Engineer: Which surface does this nanobody cover on its target, a bacterial DUF4177 domain-containing protein?

The target sequence is MSNQRFEYASVEWLWDSSNLRCNLPNGEEFTRTGTYGEVVTMLTELGSEGWEVASCVANSNWLYWTLKRVIY

The starting nanobody is EVQLVESGGGLVQPGGSLRLSCAASGRRVSFIPMAWYRQAPGKGRELVAGITANGRTKYADSVKGRFTISRDNAKNTLYLQMNSLRPEDTAVYYCAASRRVGSTLSALLEGNLDYWGQGTLVTVSS

Predicted structure:
Amino acid sequence: MSNQRFEYASVEWLWDSSNLRCNLPNGEEFTRTGTYGEVVTMLTELGSEGWEVASCVANSNWLYWTLKRVIY
Amino acid sequence: EVQLVESGGGLVQPGGSLRLSCAASGRRVSFIPMAWYRQAPGKGRELVAGITANGRTKYADSVKGRFTISRDNAKNTLYLQMNSLRPEDTAVYYCAASRRVGSTLSALLEGNLDYWGQGTLVTVSS
Repeated sequence: MSNQRFEYASVEWLWDSSNLRCNLPNGEEFTRTGTYGEVVTMLTELGSEGWEVASCVANSNWLYWTLKRVIY
Repeated sequence: EVQLVESGGGLVQPGGSLRLSCAASGRRVSFIPMAWYRQAPGKGRELVAGITANGRTKYADSVKGRFTISRDNAKNTLYLQMNSLRPEDTAVYYCAASRRVGSTLSALLEGNLDYWGQGTLVTVSS
């Protein structure tokens, strides 16, 4: 069993409103109107901080990425 | 992993204007808290203006209404428009950035940002 601890974040895209939402540890959150391509930018910037996508779920109106990273 | 290079400093008379630029490289900074700091001779470094991932801004009281922070995400560049310059604005101006995506002002207020540029000198004198 690993002693590793993880923290989690989420990224969400909403088609109807063209909103990108981000939830970070400690309850930090923000929403920004943008483009679907900015999701890739957001995920890439988070990836530079050690975040990995753990899952992506979607319906007709939104996509939702759950990300995790190791806490050292 | 992020390099920040300031430009646009110089000598200007009181009442004049300058626009500082901070080009970021090594990674995209579209969702990164960034700020301008300044340090006058013999004084500590102080926050001038900051901007967060969702566009929230903070200004030092001494520059509010005269300075405007902005970011051009396509150019990966942070700006500081400085109007109505005064001799007390004379300082080396530094661009700084967090290593973390975020919308909170706490890193900007604490002055403990992860990446710093080399600075650009602004001199306001007659």

Analyst: The site spans a helix and the strands beside it. The target's helix carries acidic E38, E45 and E49 alongside T41, M42 and L46. Its strands add hydrophobic L20, L24 and F30, and charged E28 and R32. All structures and outcomes here are computed predictions, with nothing measured in a lab.

Engineer: With the starting nanobody as the baseline, what does R28→S in CDR1 do?

Analyst: It is expected to hurt. A long, positive side chain becomes a short, polar one, but neither design is placed reliably on the target, so contacts cannot explain the difference. The baseline stays.

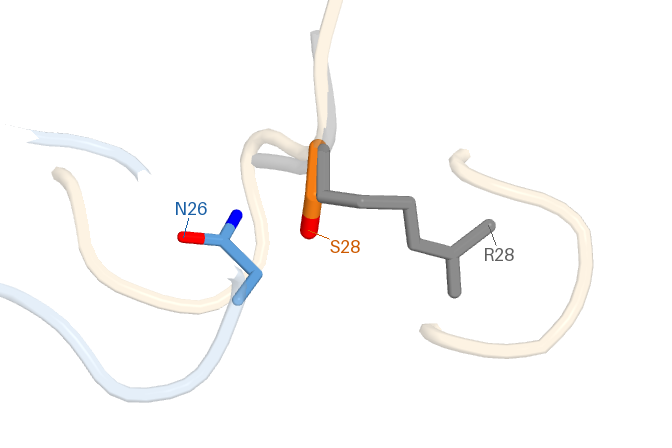
R28→S near target N26, with the old binder overlaid on the new pose, the old side chain in gray, the new one in orange and the target's residues in blue. Throughout, dashed lines are the polar contacts of just the one model drawn; the text goes by what most predictions agree on, which may be fewer bonds.

Engineer: What about G102→S in CDR3?

Analyst: Predicted affinity is about the same. Serine adds a small hydroxyl-bearing side chain, and the nanobody's position remains uncertain with or without it. The mutation is not kept.

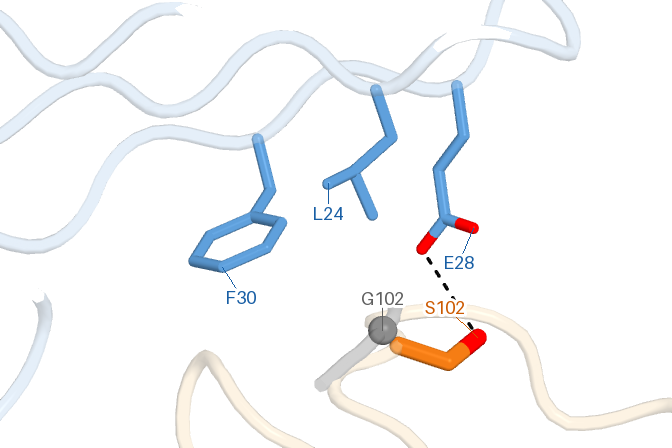
G102→S beside target L24, E28 and F30.

Engineer: And F31→T in CDR1?

Analyst: That variant is expected to be a weaker binder, so binder F31 stays. Trading an aromatic ring for a small, branched, polar group removes hydrophobic surface, though neither design has a dependable docking arrangement to show whether that is the cause.

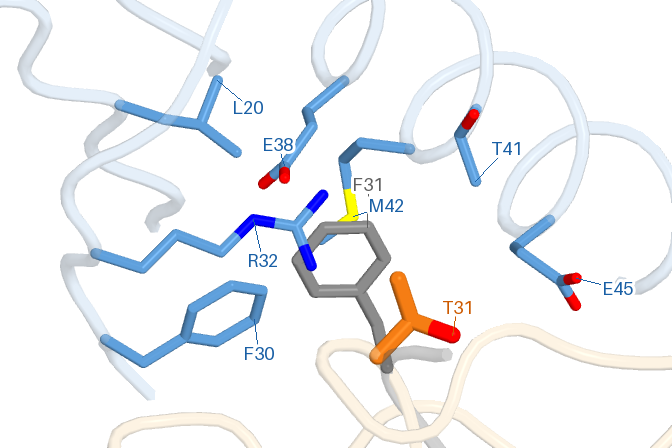
F31→T among target residues including F30, R32, M42 and E45.

Engineer: Suppose R28→S comes together with N54→D in CDR2.

Analyst: Computed binding goes up, and this variant becomes the baseline. The nanobody now settles into a defined position, where its S28 lies against target E45 and hydrogen-bonds to it, while its D54 rests on target F30. Since R28→S alone is predicted to hurt, N54→D appears to make the difference, at least with serine at binder position 28. It is not tried alone, and touching a phenylalanine does not explain why aspartate should beat asparagine.

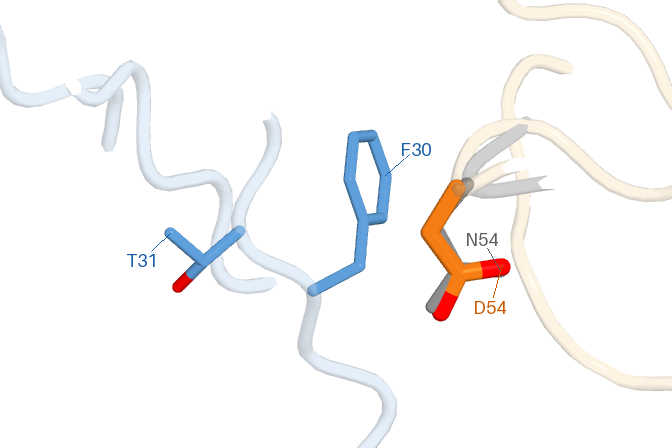
N54→D next to target F30 and T31.

Engineer: How does G102→S fare on this baseline?

Analyst: Computed binding is essentially unchanged. Binder G102 only grazes target L24, E28 and F30, whereas serine hydrogen-bonds to that E28. Meanwhile, binder T104 loses its own hydrogen bond to the same glutamate and simply leans against it. One bond seems to replace another for no net gain, and the baseline keeps glycine.

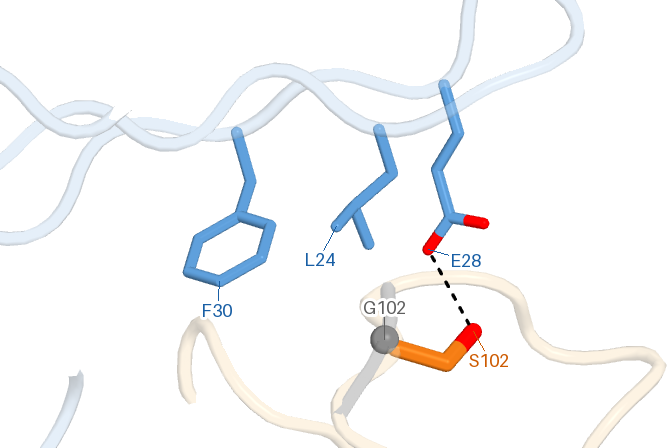
G102→S with target L24, E28 and F30 around it.

Engineer: What happens with G102→K?

Analyst: Predicted affinity falls sharply. Glycine's light contact with the strands gives way to a complex the model cannot place with confidence. Lysine might look like a partner for target E28, but serine being tolerated while lysine is not suggests there is room only for something small.

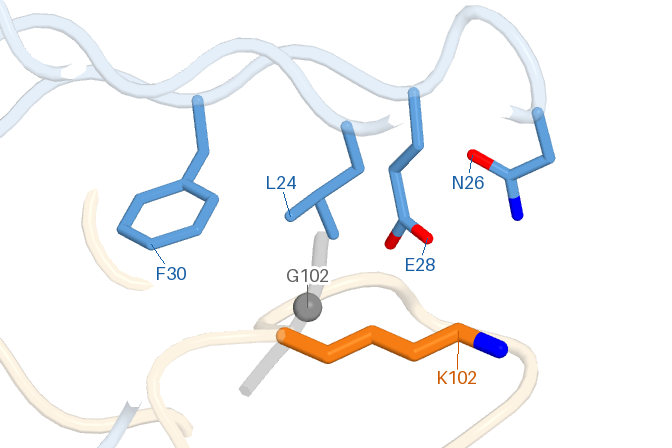
G102→K near target L24, N26, E28 and F30.

Engineer: Back in CDR1, what does S28→A do?

Analyst: The variant is far less likely to bind, by the model. Alanine lacks the hydroxyl that lets serine's side chain hydrogen-bond to target E45, and no reliable pose remains. That polar contact probably matters in this baseline, which retains its serine.

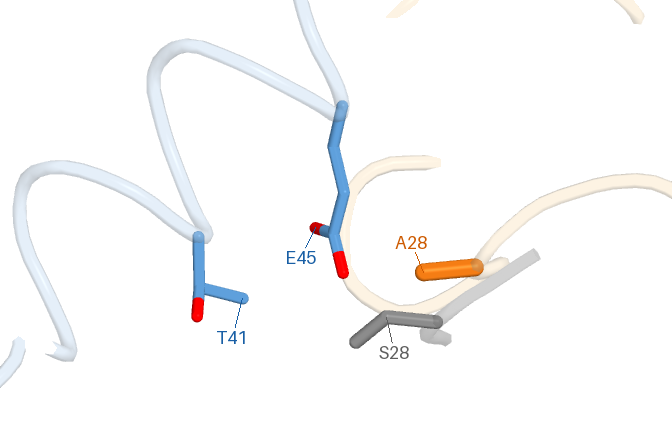
S28→A beside target T41 and E45.

Engineer: How about S103→P and T104→L together in CDR3?

Analyst: The pair is expected to hurt badly. In the baseline, binder S103 sits against target F30 and hydrogen-bonds to the backbone of target E29, while its own backbone bonds to target E28. Binder T104 also bonds to that glutamate. Proline has no backbone NH and leucine no hydroxyl, so either could undo this network. The variant's placement is uncertain, and the blame cannot be divided.

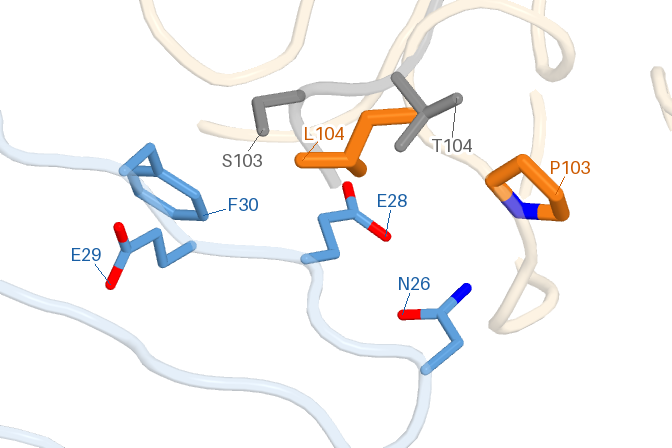
S103→P and T104→L, overlaid on the earlier design's pose, near target N26, E28, E29 and F30.

Engineer: And S30→Q in CDR1?

Analyst: Computed binding goes down steeply. Binder S30 hydrogen-bonds through its backbone to target R32 and E45, and with glutamine the nanobody no longer docks convincingly. Glutamine has the same backbone groups, so the likely trouble is a longer side chain keeping the loop from lying close enough to use them.

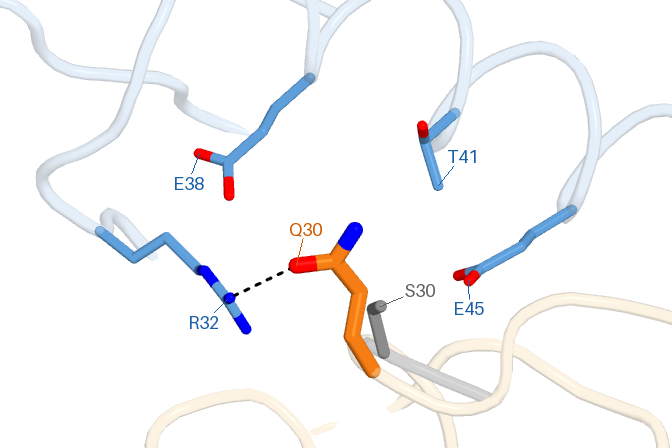
S30→Q among target R32, E38, T41 and E45.

Engineer: What does S103→F do on its own?

Analyst: A much weaker binder is expected. An aromatic ring could in principle stack with target F30, but no trustworthy pose emerges. Phenylalanine cannot reproduce serine's side-chain hydrogen bond to the backbone of target E29, and its bulk may also push CDR3 away from target E28.

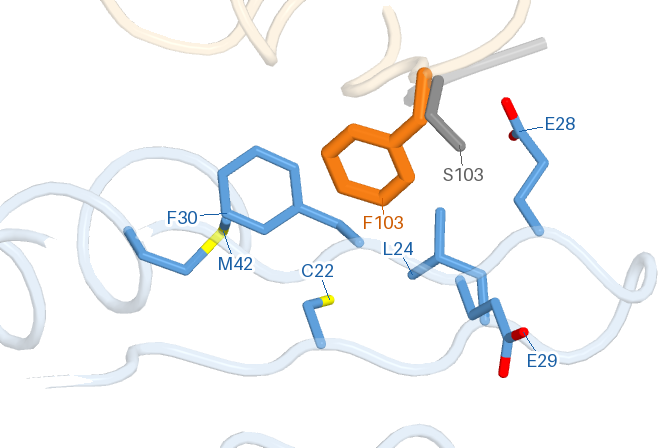
S103→F near target residues including L24, E28, E29 and F30.

Engineer: What if S30→N is combined with G102→H?

Analyst: Predicted affinity falls a long way. Binder S30 lies by target R32 and E45, and binder G102 skims the strands; with both enlarged, the model loses its fix on the complex. Neither mutation is isolated, although crowding would fit the results for glutamine and lysine at these positions.

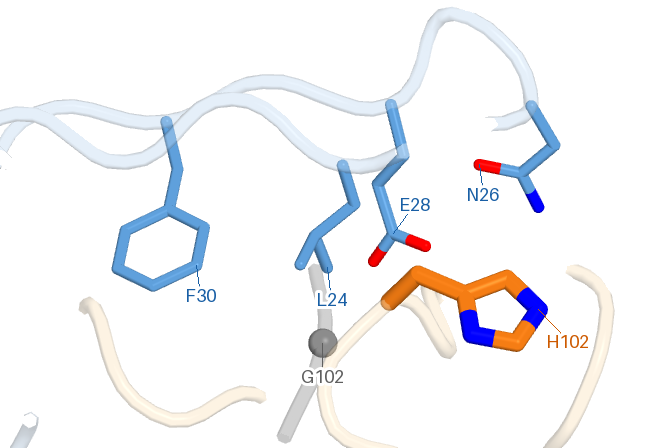
G102→H, with the variant overlaid on the earlier design's pose, near target L24, N26, E28 and F30.

Engineer: How does F31→L compare with the baseline?

Analyst: By the model, it is much less likely to bind. Binder F31 nestles between strand and helix, touching target F30, R32, T41, M42 and E45, and its backbone hydrogen-bonds to that E45. The leucine variant has no settled position. Leucine is hydrophobic too, so the site seems to need the ring's size or flat shape as well.

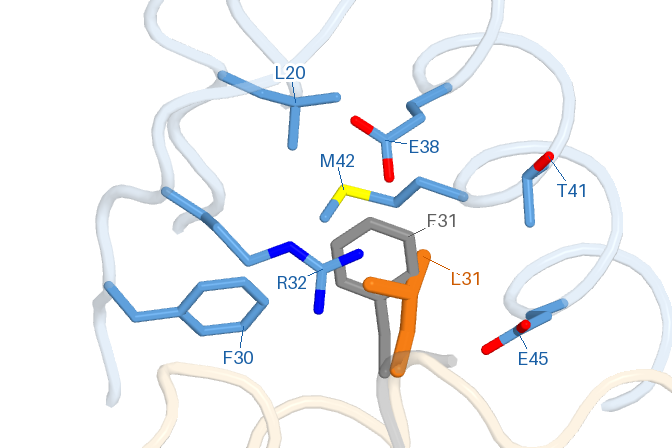
F31→L, overlaid on the earlier design's pose, among target residues including F30, R32, T41, M42 and E45.

Engineer: What about T52→V in CDR2?

Analyst: This is expected to help, and valine joins S28 and D54 in the baseline. Neither threonine nor valine holds a consistent contact with the target, and elsewhere binder R100 stops resting against target E49, so the contacts do not explain the gain. Swapping a hydroxyl for a methyl might improve packing within the nanobody, but that is conjecture.

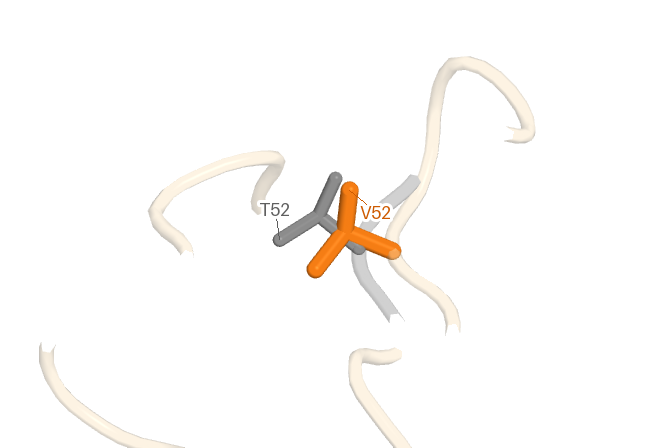
T52→V, with no target residue close enough to be drawn.

Engineer: And R27→H in CDR1?

Analyst: Computed binding goes far down. Binder R27 forms a salt bridge with target E49 and a hydrogen bond to the backbone of target E45. Histidine is shorter and mostly uncharged at neutral pH, so it probably lacks the reach and charge for this acidic stretch of helix. The docking becomes uncertain, and arginine stays.

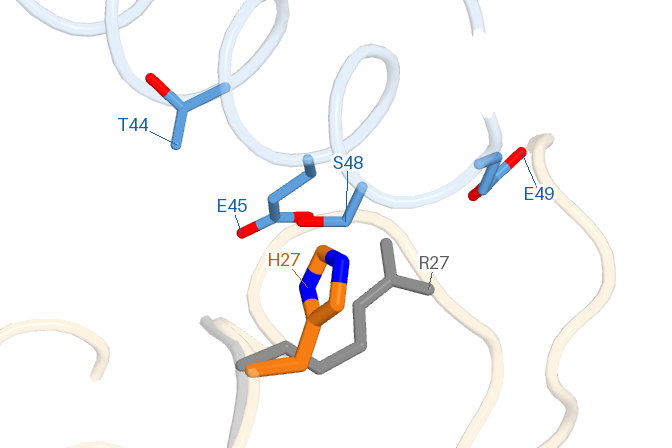
R27→H, overlaid on the earlier design's pose, beside target T44, E45, S48 and E49.

Engineer: What does F31→M give?

Analyst: It is expected to be a far weaker binder. Methionine is hydrophobic and flexible, yet no dependable arrangement replaces the ring's contacts with target F30, M42 and their neighbours. With threonine, leucine and methionine all losing to phenylalanine, a broad, rigid aromatic group looks like the requirement.

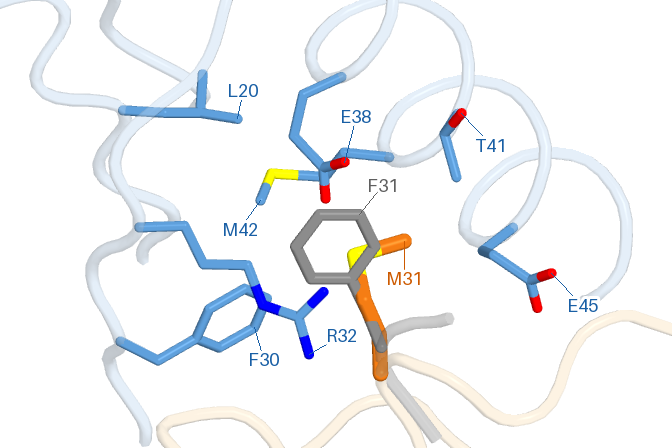
F31→M among target residues including L20, F30, T41 and M42.

Engineer: What about I32→K in CDR1?

Analyst: Predicted affinity rises greatly, and the mutation is kept. Isoleucine only brushes target E45 and E49, while lysine lies along that E45 and forms a salt bridge with it. A positive charge plausibly suits this acidic patch much better than a hydrocarbon does.

Nearby contacts shift too. Binder R27 gives up its salt bridge with target E49 and its bond to the backbone of target E45, and instead lies against E45 in a salt bridge. Binder S28 loses its hydrogen bond to that glutamate, while binder S30 gains one to target R32. The benefit may come from this whole rearrangement.

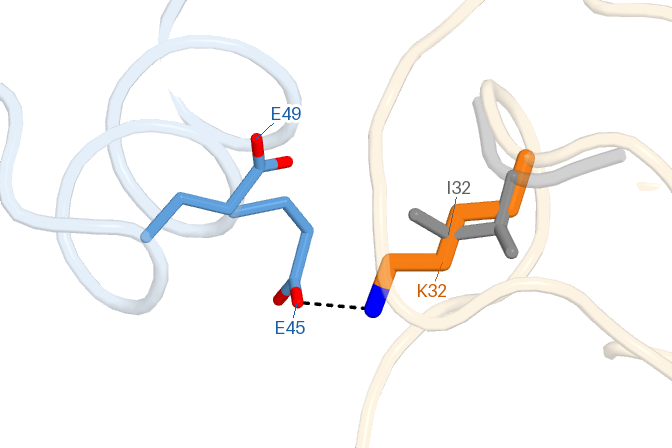
I32→K beside target E45 and E49.

Engineer: Which design ranks highest overall?

Analyst: The one carrying R28→S, I32→K, T52→V and N54→D. It has a confidently modelled interface and is expected to be a much stronger binder than the start.

Its sequence is EVQLVESGGGLVQPGGSLRLSCAASGRSVSFKPMAWYRQAPGKGRELVAGIVADGRTKYADSVKGRFTISRDNAKNTLYLQMNSLRPEDTAVYYCAASRRVGSTLSALLEGNLDYWGQGTLVTVSS

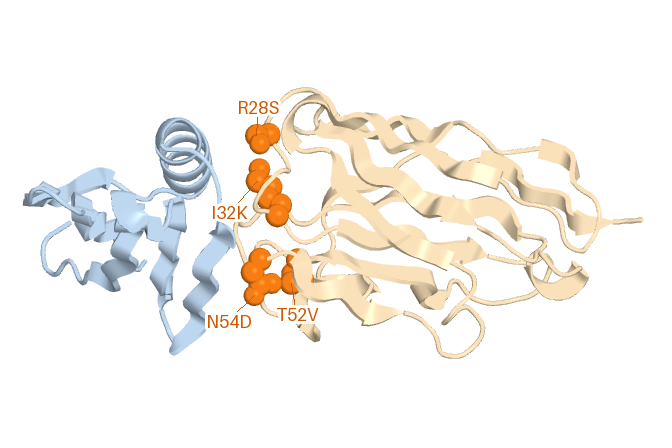
The whole final complex, with the target in pale blue, the binder in pale orange and the side chains that differ from the start as orange spheres.

Engineer: So what does this target want from a binder?

Analyst: The predictions favor an aromatic anchor with positive charges beside it. In the best design, binder F31 contacts target L20, F30, R32, E38, T41 and M42, while the long, basic side chains of binder R27 and K32 pair with target E45. Target F30 is another hub, covered by binder A53, D54, V101 and S103, although A53 and V101 are never varied. Away from the interface, valine is preferred to threonine at binder position 52.

Where the loops run close to the target, the predictions favor small residues, mostly ones able to hydrogen-bond: serine at binder positions 28, 30 and 103, and glycine or serine at 102. Binder T104 bonds to target E28 and seems worth keeping, though it is only changed as part of a pair. The changes to avoid in the binder, by the model, are bulk at 30, 102 or 103, alanine at 28, histidine in place of R27, and loss of the ring at 31, even to another hydrophobic side chain.